# Side-chain choices for a minibinder against a DNA repair methyltransferase

How does a small helical protein hold on to a surface where greasy and charged groups lie side by side? Covering nonpolar atoms is generally favorable, but taking water away from a polar group has a cost unless a new partner replaces it. This site on methylated-DNA--protein-cysteine methyltransferase from Bacillota poses that problem, with proline, valine, leucine and phenylalanine among acidic and basic neighbors.

Target sequence: MEPIHKTIDSPVGPLKITADDHGLISIEFSEGEPDEGPGHHIIDETSSQLLEYFKGERKSFNLPLRLEGTPFQKEVWTSLQEIPYGTTASYQEVAEKIRRPKAVRALGQANKANRFPIVIPCHRVIGKNNQLTGYAGKQVDKKAVLLELEKAFCN

Starting binder, 65 residues: QSKLEKFERIIEYFEAIKNKSTRKEFILMFARFLKKMVEKGSDERVIDHLARFLEKAIEAWEAAQ

Co-folded model of the target and the binder:
Amino acid sequence: MEPIHKTIDSPVGPLKITADDHGLISIEFSEGEPDEGPGHHIIDETSSQLLEYFKGERKSFNLPLRLEGTPFQKEVWTSLQEIPYGTTASYQEVAEKIRRPKAVRALGQANKANRFPIVIPCHRVIGKNNQLTGYAGKQVDKKAVLLELEKAFCN
Amino acid sequence: QSKLEKFERIIEYFEAIKNKSTRKEFILMFARFLKKMVEKGSDERVIDHLARFLEKAIEAWEAAQ
């Protein structure tokens, strides 16, 4: 079966959701227009959980992810899912948790390769130099929006 | 409190619309989210950035009427 797509609105801009009958393939930040899509249970469930998250009603996701990557990437992505809502971890802390303390640079690349932002919470990982610079340029990255949302609803 | 009043007026307007639609529900969720951020003292630049996205969503909803 060919992949099915749907684009939804969100506070971080449009999100393009891609799935097939075997699972969720990706969530992408998009410039595309929101659409109704062709109807599909995995896309509908993903859309519903994302909207609940943005409403502050959902703090963790239960979705059938098609994780495709190297064994190292999968270790990283699995460990990211363990970072609690409303908290953050450093790259070094994640590297130590997966017992690869010398792999921080590679971990950063794996974090960037995450095809399921928000659902796999790569936004909760921060570097010692990964701060919100550039407010003077009036740009706010999506990571900042997600972290502020979680702070507002974390209690 | 002018930002708070702005988001409250948006919420009141869309709550009064009886037709349900995905875009109306998104606009209400987004406006309530922004209201919450203002109440919690979130970073004003983040609020302003998100307010621009809310305005775009309202424009899209108006175009579809």
């Amino acid at each position: 079966m060919e992949p099915i797509h749907k684009t939804i609105d969100s506070p971080v801009g449009p999100l393009k959701i891609t799935a097939d009958d075997h699972g969720l393939i990706s969530i992408e930040f998009s410039e595309g227009e929101p659409d109704e899509g062709p109807g599909h249970h995995i896309i509908d469930e993903t859309s519903s959980q994302l909207l609940e998250y943005f409403k502050g009603e959902r703090k963790s996701f239960n979705l059938p992810l098609r994780l495709e990557g190297t064994p190292f990437q999968k270790e990283v992505w699995t460990s990211l899912q363990e970072i609690p809502y409303g908290t953050t971890a450093s790259y070094q802390e994640v590297a130590e948790k997966i017992r690869r303390p010398k792999a921080v640079r590679a971990l950063g690349q794996a974090n960037k390769a995450n095809r399921f932002p928000i659902v796999i919470p790569c936004h909760r990982v921060i570097g010692k130099n990964n701060q919100l610079t550039g407010y003077a340029g009036k740009q706010v990255d999506k990571k900042a929006v997600l972290l502020e949302l979680e702070k507002a609803f974390c209690n | 409190q002018s930002k708070l009043e702005k988001f409250e007026r948006i919420i009141e307007y869309f709550e009064a619309i009886k037709n349900k639609s995905t875009r109306k529900e998104f606009i209400l969720m987004f406006a309530r989210f922004l209201k919450k951020m203002v109440e919690k003292g979130s970073d004003e630049r983040v609020i302003d950035h998100l307010a621009r996205f809310l305005e775009k969503a309202i424009e899209a909803w108006e175009a579809a009427q």

None of these binders was made or assayed, so every structure and outcome is a computed prediction. Each round alters the parent, meaning the best design so far, and substitutions are always in the binder.

## Round 1

Problem: F26, in the binder's second helix, rests against target D9 and S10. What does F to T at position 26 do?

Solution: Predicted binding is about the same, and the parent stays. T26 reaches only D9, while binder F30 picks up the contact with S10. A large ring appears dispensable here.

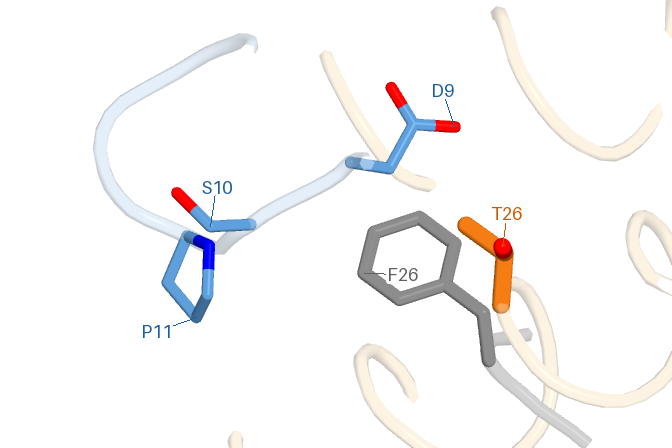
F to T at position 26 beside target D9, S10 and P11, with the old side chain gray, the new one orange and target residues blue. Only one of the repeated predictions is pictured each time, with dashes for its possible hydrogen bonds; the text goes by what most predictions agree on, which may be fewer bonds.

## Round 2

Problem: One turn along the same helix, F30 touches target P11. How does F to M at position 30 fare?

Solution: It comes out far ahead in the prediction and becomes the parent. M30 still touches P11, which binder F53 now reaches too. Binder D43 also settles against target E148 and hydrogen-bonds to it through its own backbone. Flexible methionine may let the binder seat more closely than the rigid ring allows.

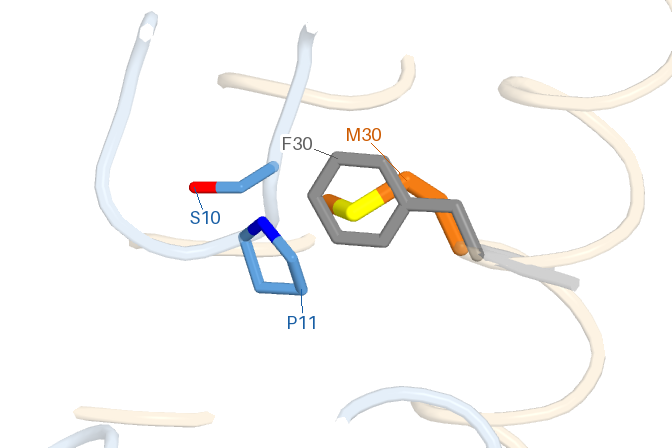
F to M at position 30, with target S10 and P11.

## Round 3

Problem: The binder's loop residue S42 grazes target E148 and A152, and H49, in its third helix, contacts target V140. What follows from S to Y at position 42 with H to R at position 49?

Solution: The pair underperforms in silico and is dropped. The binder adopts a different pose, with Y42 hydrogen-bonding to E148 and the backbone of A152, and R49 finding no lasting partner. The shift or the lost V140 contact may outweigh the new bonds, but neither substitution can be singled out.

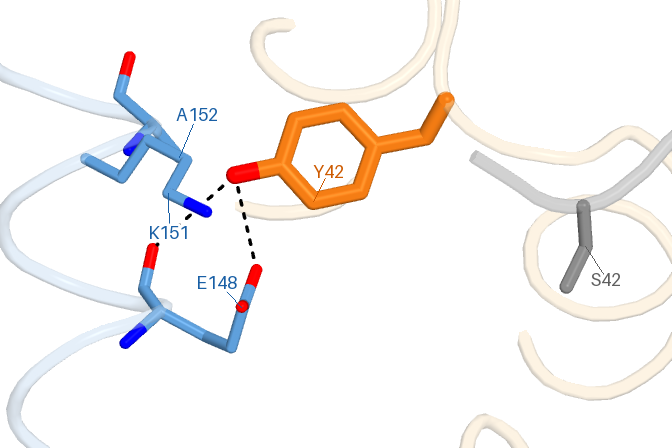
S to Y at position 42 near target E148, K151 and A152, with the old binder laid onto the new pose.

## Round 4

Problem: Binder F26 lies against target D9 and S10. What is the effect of F to Y at position 26?

Solution: The variant is far less likely to bind, by the model. Y26 keeps both contacts and adds a hydrogen bond to the S10 backbone, but binder M29 loses target K55, and binder F53 loses target P11 and G13. Accommodating the hydroxyl may pull the rest of the interface out of alignment.

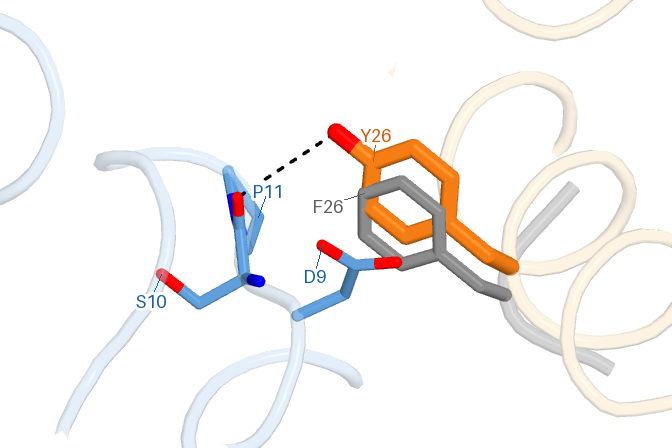
F to Y at position 26, with target D9, S10 and P11.

## Round 5

Problem: K36, in the binder's second helix, meets target A152 and F153, while its third-helix F53 meets target P11 and G13. What comes of K to Y at position 36 with F to T at position 53?

Solution: Together they are predicted to weaken binding, so the parent stands. Y36 retains both neighbors and hydrogen-bonds to the A152 backbone, whereas T53 makes no persistent contact. This round cannot show which change is responsible.

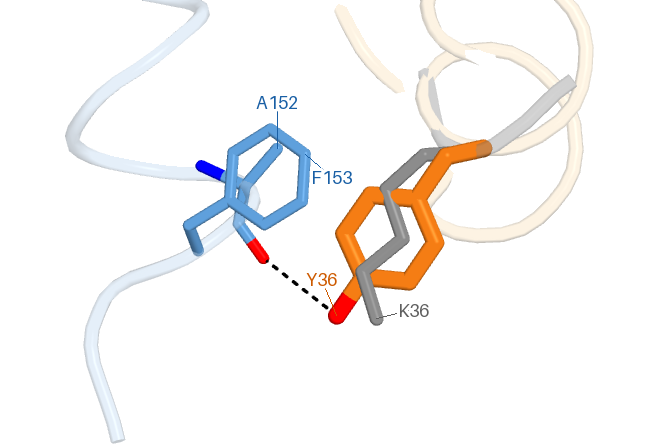
K to Y at position 36, with target A152 and F153.

## Round 6

Problem: F33, in the binder's second helix, sits among target P11, L149 and F153. How does F to Y at position 33 compare?

Solution: It falls far behind in the prediction. Y33 keeps those contacts and hydrogen-bonds to the backbone of target F54. Binder S42 gains a hydrogen bond to target E148, but binder D43 and F53 stop resting on target E148 and G13, respectively. The hydroxyl plausibly brings too much length and polarity to a nonpolar spot.

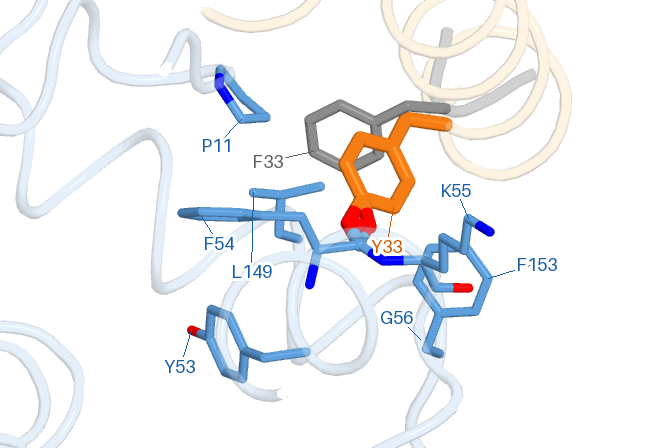
F to Y at position 33, with target residues including P11, F54, L149 and F153.

## Round 7

Problem: M29, in the binder's second helix, lies along target P11 and K55. What happens with M to R at position 29?

Solution: This is expected to be a much weaker binder. It has no reliable placement on the target, so its contacts are unknown. A positive charge probably sits badly between a nonpolar proline and a positive lysine.

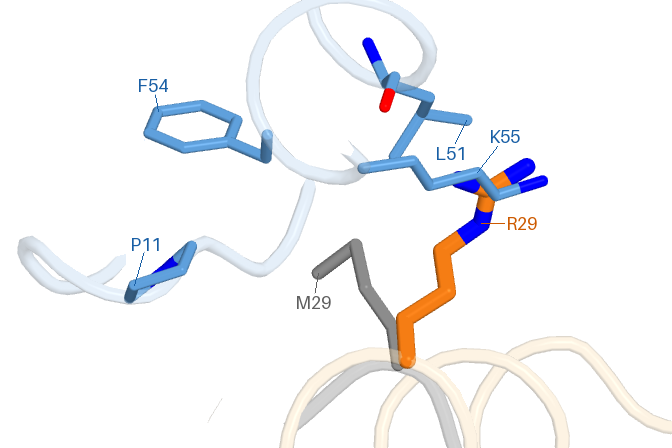
M to R at position 29, laid onto the earlier design's pose near target P11, L51, F54 and K55.

## Round 8

Problem: L50, in the binder's third helix, bridges target P11 and V145. What does F offer here, in the substitution L to F at position 50?

Solution: The variant underperforms badly in silico, and its position on the target is uncertain. Both side chains are hydrophobic, so the ring's size or shape is the likely difficulty.

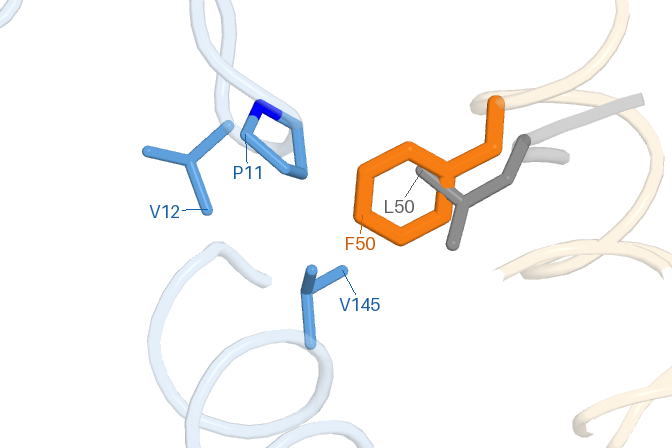
L to F at position 50, with target P11, V12 and V145.

## Round 9

Problem: Binder F53 leans on target P11 and G13. How does F to N at position 53 turn out?

Solution: It comes out roughly level in the prediction, and the parent is retained. N53 has no regular contact with the target, which suggests that the ring contributes little overall despite touching it.

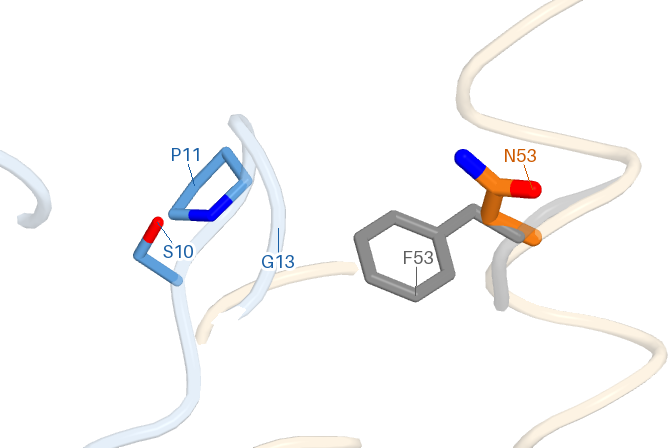
F to N at position 53, with target S10, P11 and G13.

## Round 10

Problem: Binder K36 touches target A152 and F153, and its neighbor M37 touches target E148. What results from K to I at position 36 with M to N at position 37?

Solution: The combination is predicted to weaken binding sharply. I36 keeps only F153, and N37 just brushes E148 and A152. Binder F33 loses target P11, and the backbone of binder D43 loses its hydrogen bond to E148. Shorter side chains may fail to span the gap, though their separate effects are unresolved.

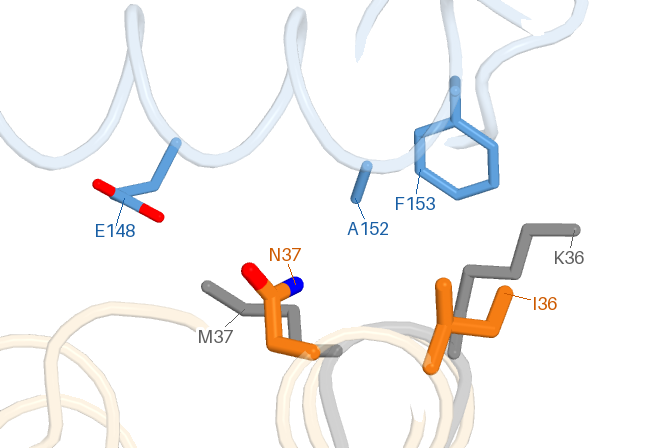
K to I at position 36 and M to N at position 37, with target E148, A152 and F153.

## Round 11

Problem: V46, in the binder's third helix, nestles against target V145 and E148. What does V to N at position 46 bring?

Solution: By the model, binding becomes much less likely, and no dependable pose emerges. Asparagine is close to valine in size, so the probable cost is burying a polar amide without suitable partners.

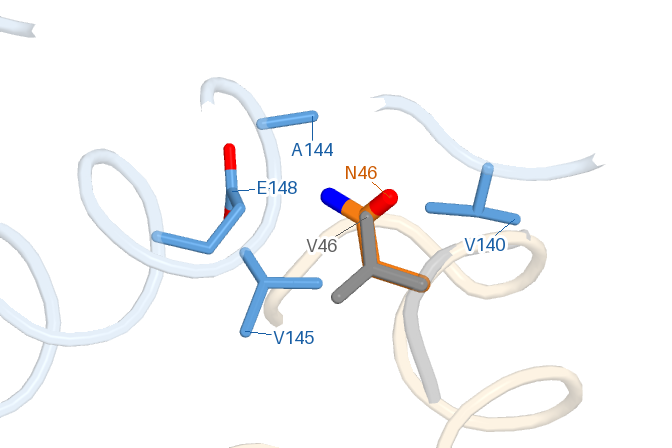
V to N at position 46, laid onto the earlier design's pose near target V140, A144, V145 and E148.

## Round 12

Problem: K40, late in the binder's second helix, contacts target A152. How does K to Q at position 40 perform?

Solution: It finishes far behind the parent in the prediction. Q40 still touches A152, while binder D43 no longer rests against target E148. So small a change in contacts hardly explains the result, although losing a positive charge near those two acidic residues may matter.

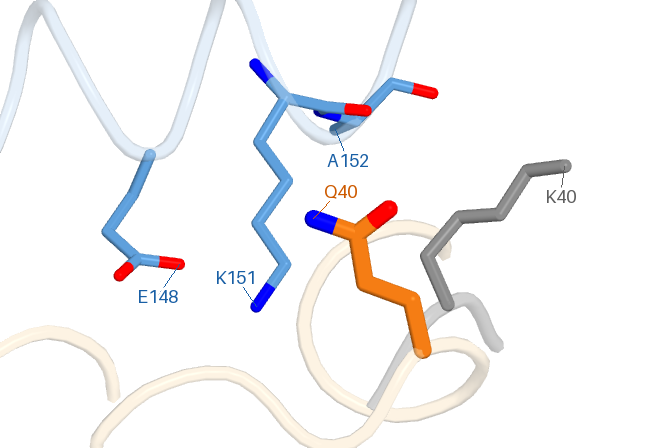
K to Q at position 40, with target E148, K151 and A152.

## Round 13

Problem: Q1, at the binder's tip, has no sustained target contact, and binder F53 touches target P11 and G13. What about Q to M at position 1 with F to K at position 53?

Solution: The pair outperforms the parent in silico, and both substitutions are carried forward. M1 likewise holds no lasting contact, and K53 only skims P11. The contacts do not explain the gain, and neither substitution can take sole credit.

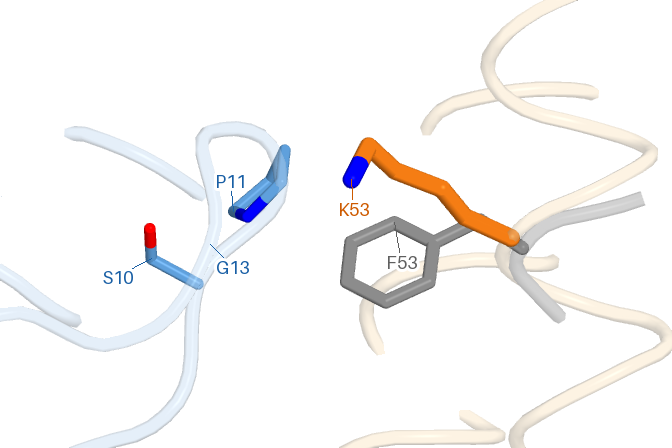
F to K at position 53, with target S10, P11 and G13.

## Round 14

Problem: In the new parent, L50 still spans target P11 and V145. Where does L to R at position 50 lead?

Solution: A far weaker binder is expected, with no trustworthy bound arrangement. Arginine is long and charged, and these nonpolar neighbors presumably cannot replace the water it would shed.

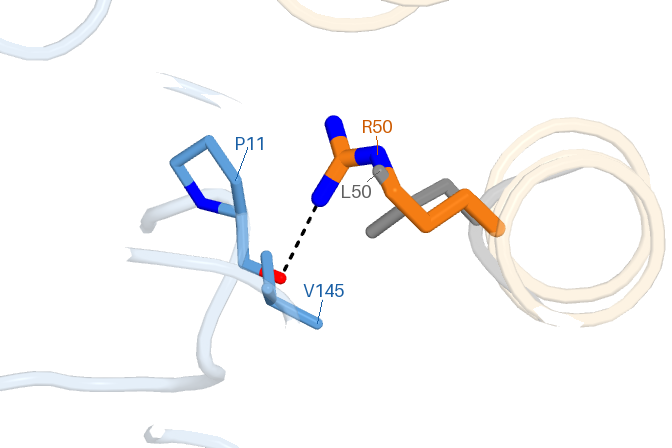
L to R at position 50, with target P11 and V145.

## Round 15

Problem: Binder M37 lies against target E148. What is the outcome of M to H at position 37?

Solution: The substitution is predicted to weaken binding greatly and leaves the pose unresolved. Methionine can follow the carbon stem of a glutamate, which a rigid, polar ring may do poorly. That reading also fits round 10, where polar asparagine occupies this position.

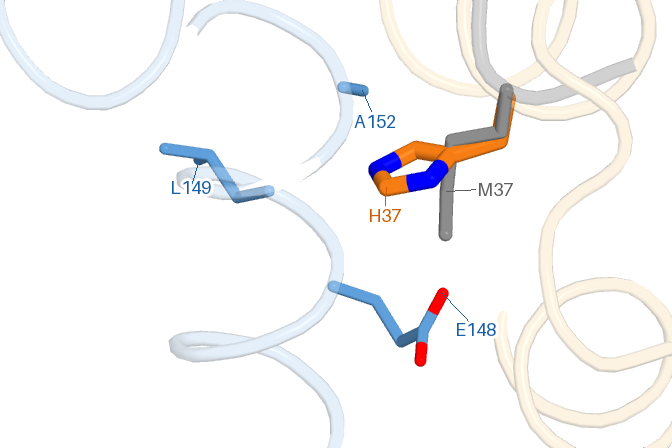
M to H at position 37, with target E148, L149 and A152.

## Round 16

Problem: The parent now carries M1 and K53, with L50 against target P11 and V145. How does L to F at position 50 behave in this setting?

Solution: As in round 8, it is much less likely to bind, by the model, and cannot be placed with confidence. Removing the nearby ring at binder position 53 apparently does not make room for one here.

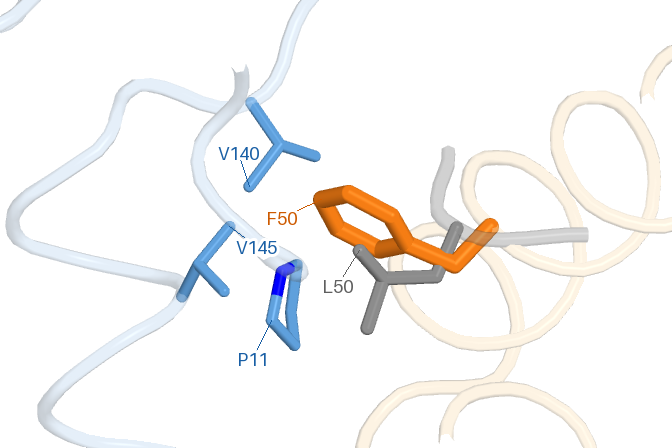
L to F at position 50, with target P11, V140 and V145.

## Round 17

Problem: Given that binder L50 touches target P11 and V145, what does L to Y at position 50 do?

Solution: It underperforms by a wide margin in silico, without a settled pose. Phenylalanine, arginine and tyrosine differ in polarity but are all larger than leucine, which points to limited space.

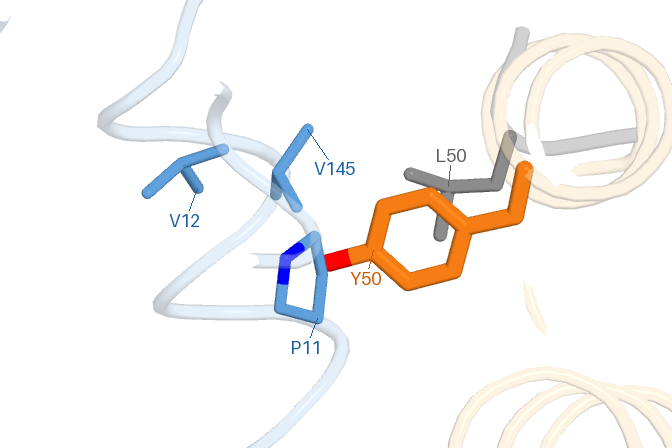
L to Y at position 50, with target P11, V12 and V145.

## Round 18

Problem: Binder F33 contacts target P11, L149 and F153. What follows from F to I at position 33?

Solution: The substitution is predicted to strengthen binding and is kept. I33 touches only L149, but binder M37 now reaches L149 too, and binder V46 gains target A144. A hydrogen bond between binder T22 and target E36 disappears. A smaller, still nonpolar side chain may let its neighbors fit more snugly.

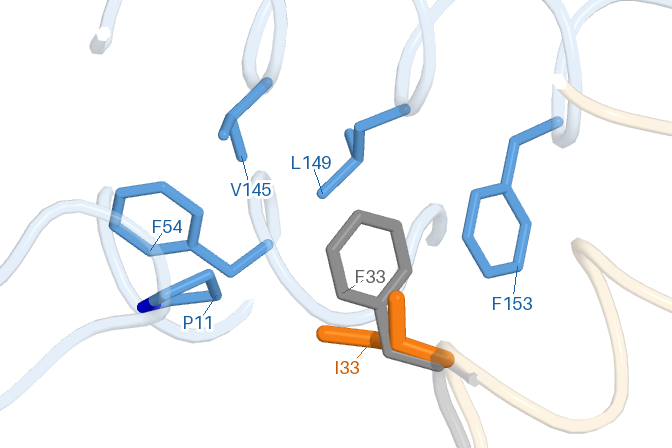
F to I at position 33, with target P11, F54, V145, L149 and F153.

## The resulting design

The best design overall comes from round 18 and is far ahead of the start in the prediction, with a confidently modelled interface. It carries Q to M at position 1, F to M at position 30, F to I at position 33 and F to K at position 53.

Final sequence: MSKLEKFERIIEYFEAIKNKSTRKEFILMMARILKKMVEKGSDERVIDHLARKLEKAIEAWEAAQ

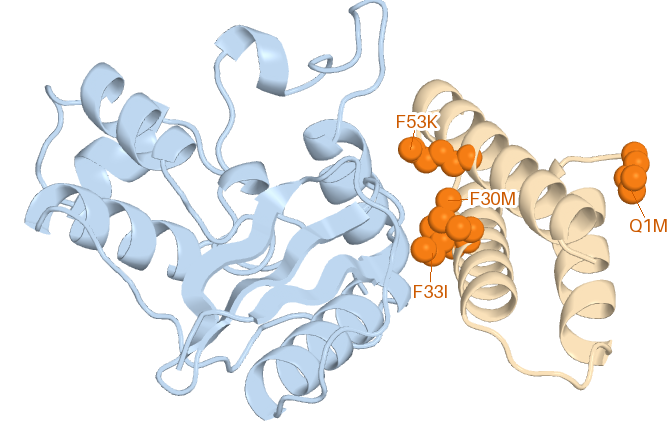
The whole final complex, with the target pale blue, the binder pale orange and side chains that differ from the start as orange spheres.

## What does this target want from a binder?

The predictions favor a face of flexible or compact nonpolar side chains spread over two helices. Binder M29, M30 and L50 surround target P11, with M29 extending to target L51 and K55, and L50 to target V145. Binder I33 and M37 share target L149, while binder V46 covers target V140, A144, V145 and E148. Methionine is preferred to phenylalanine at position 30, as is isoleucine at 33.

Around this core, the favored design hydrogen-bonds its D43 backbone to target E148, rests H49 on target V140, and lays K36 and K40 against target A152. The case for lysine is clearer at position 40, since 36 changes only in pairs. Position 26 accepts threonine as well as phenylalanine, and position 53 needs no ring.

The predictions disfavor larger residues at binder position 50, the polar or charged replacements tried at 29, 37 and 46, and tyrosine at 26 or 33. On this surface, an added side-chain hydrogen bond appears to be worth less than the fit of the nonpolar face as a whole.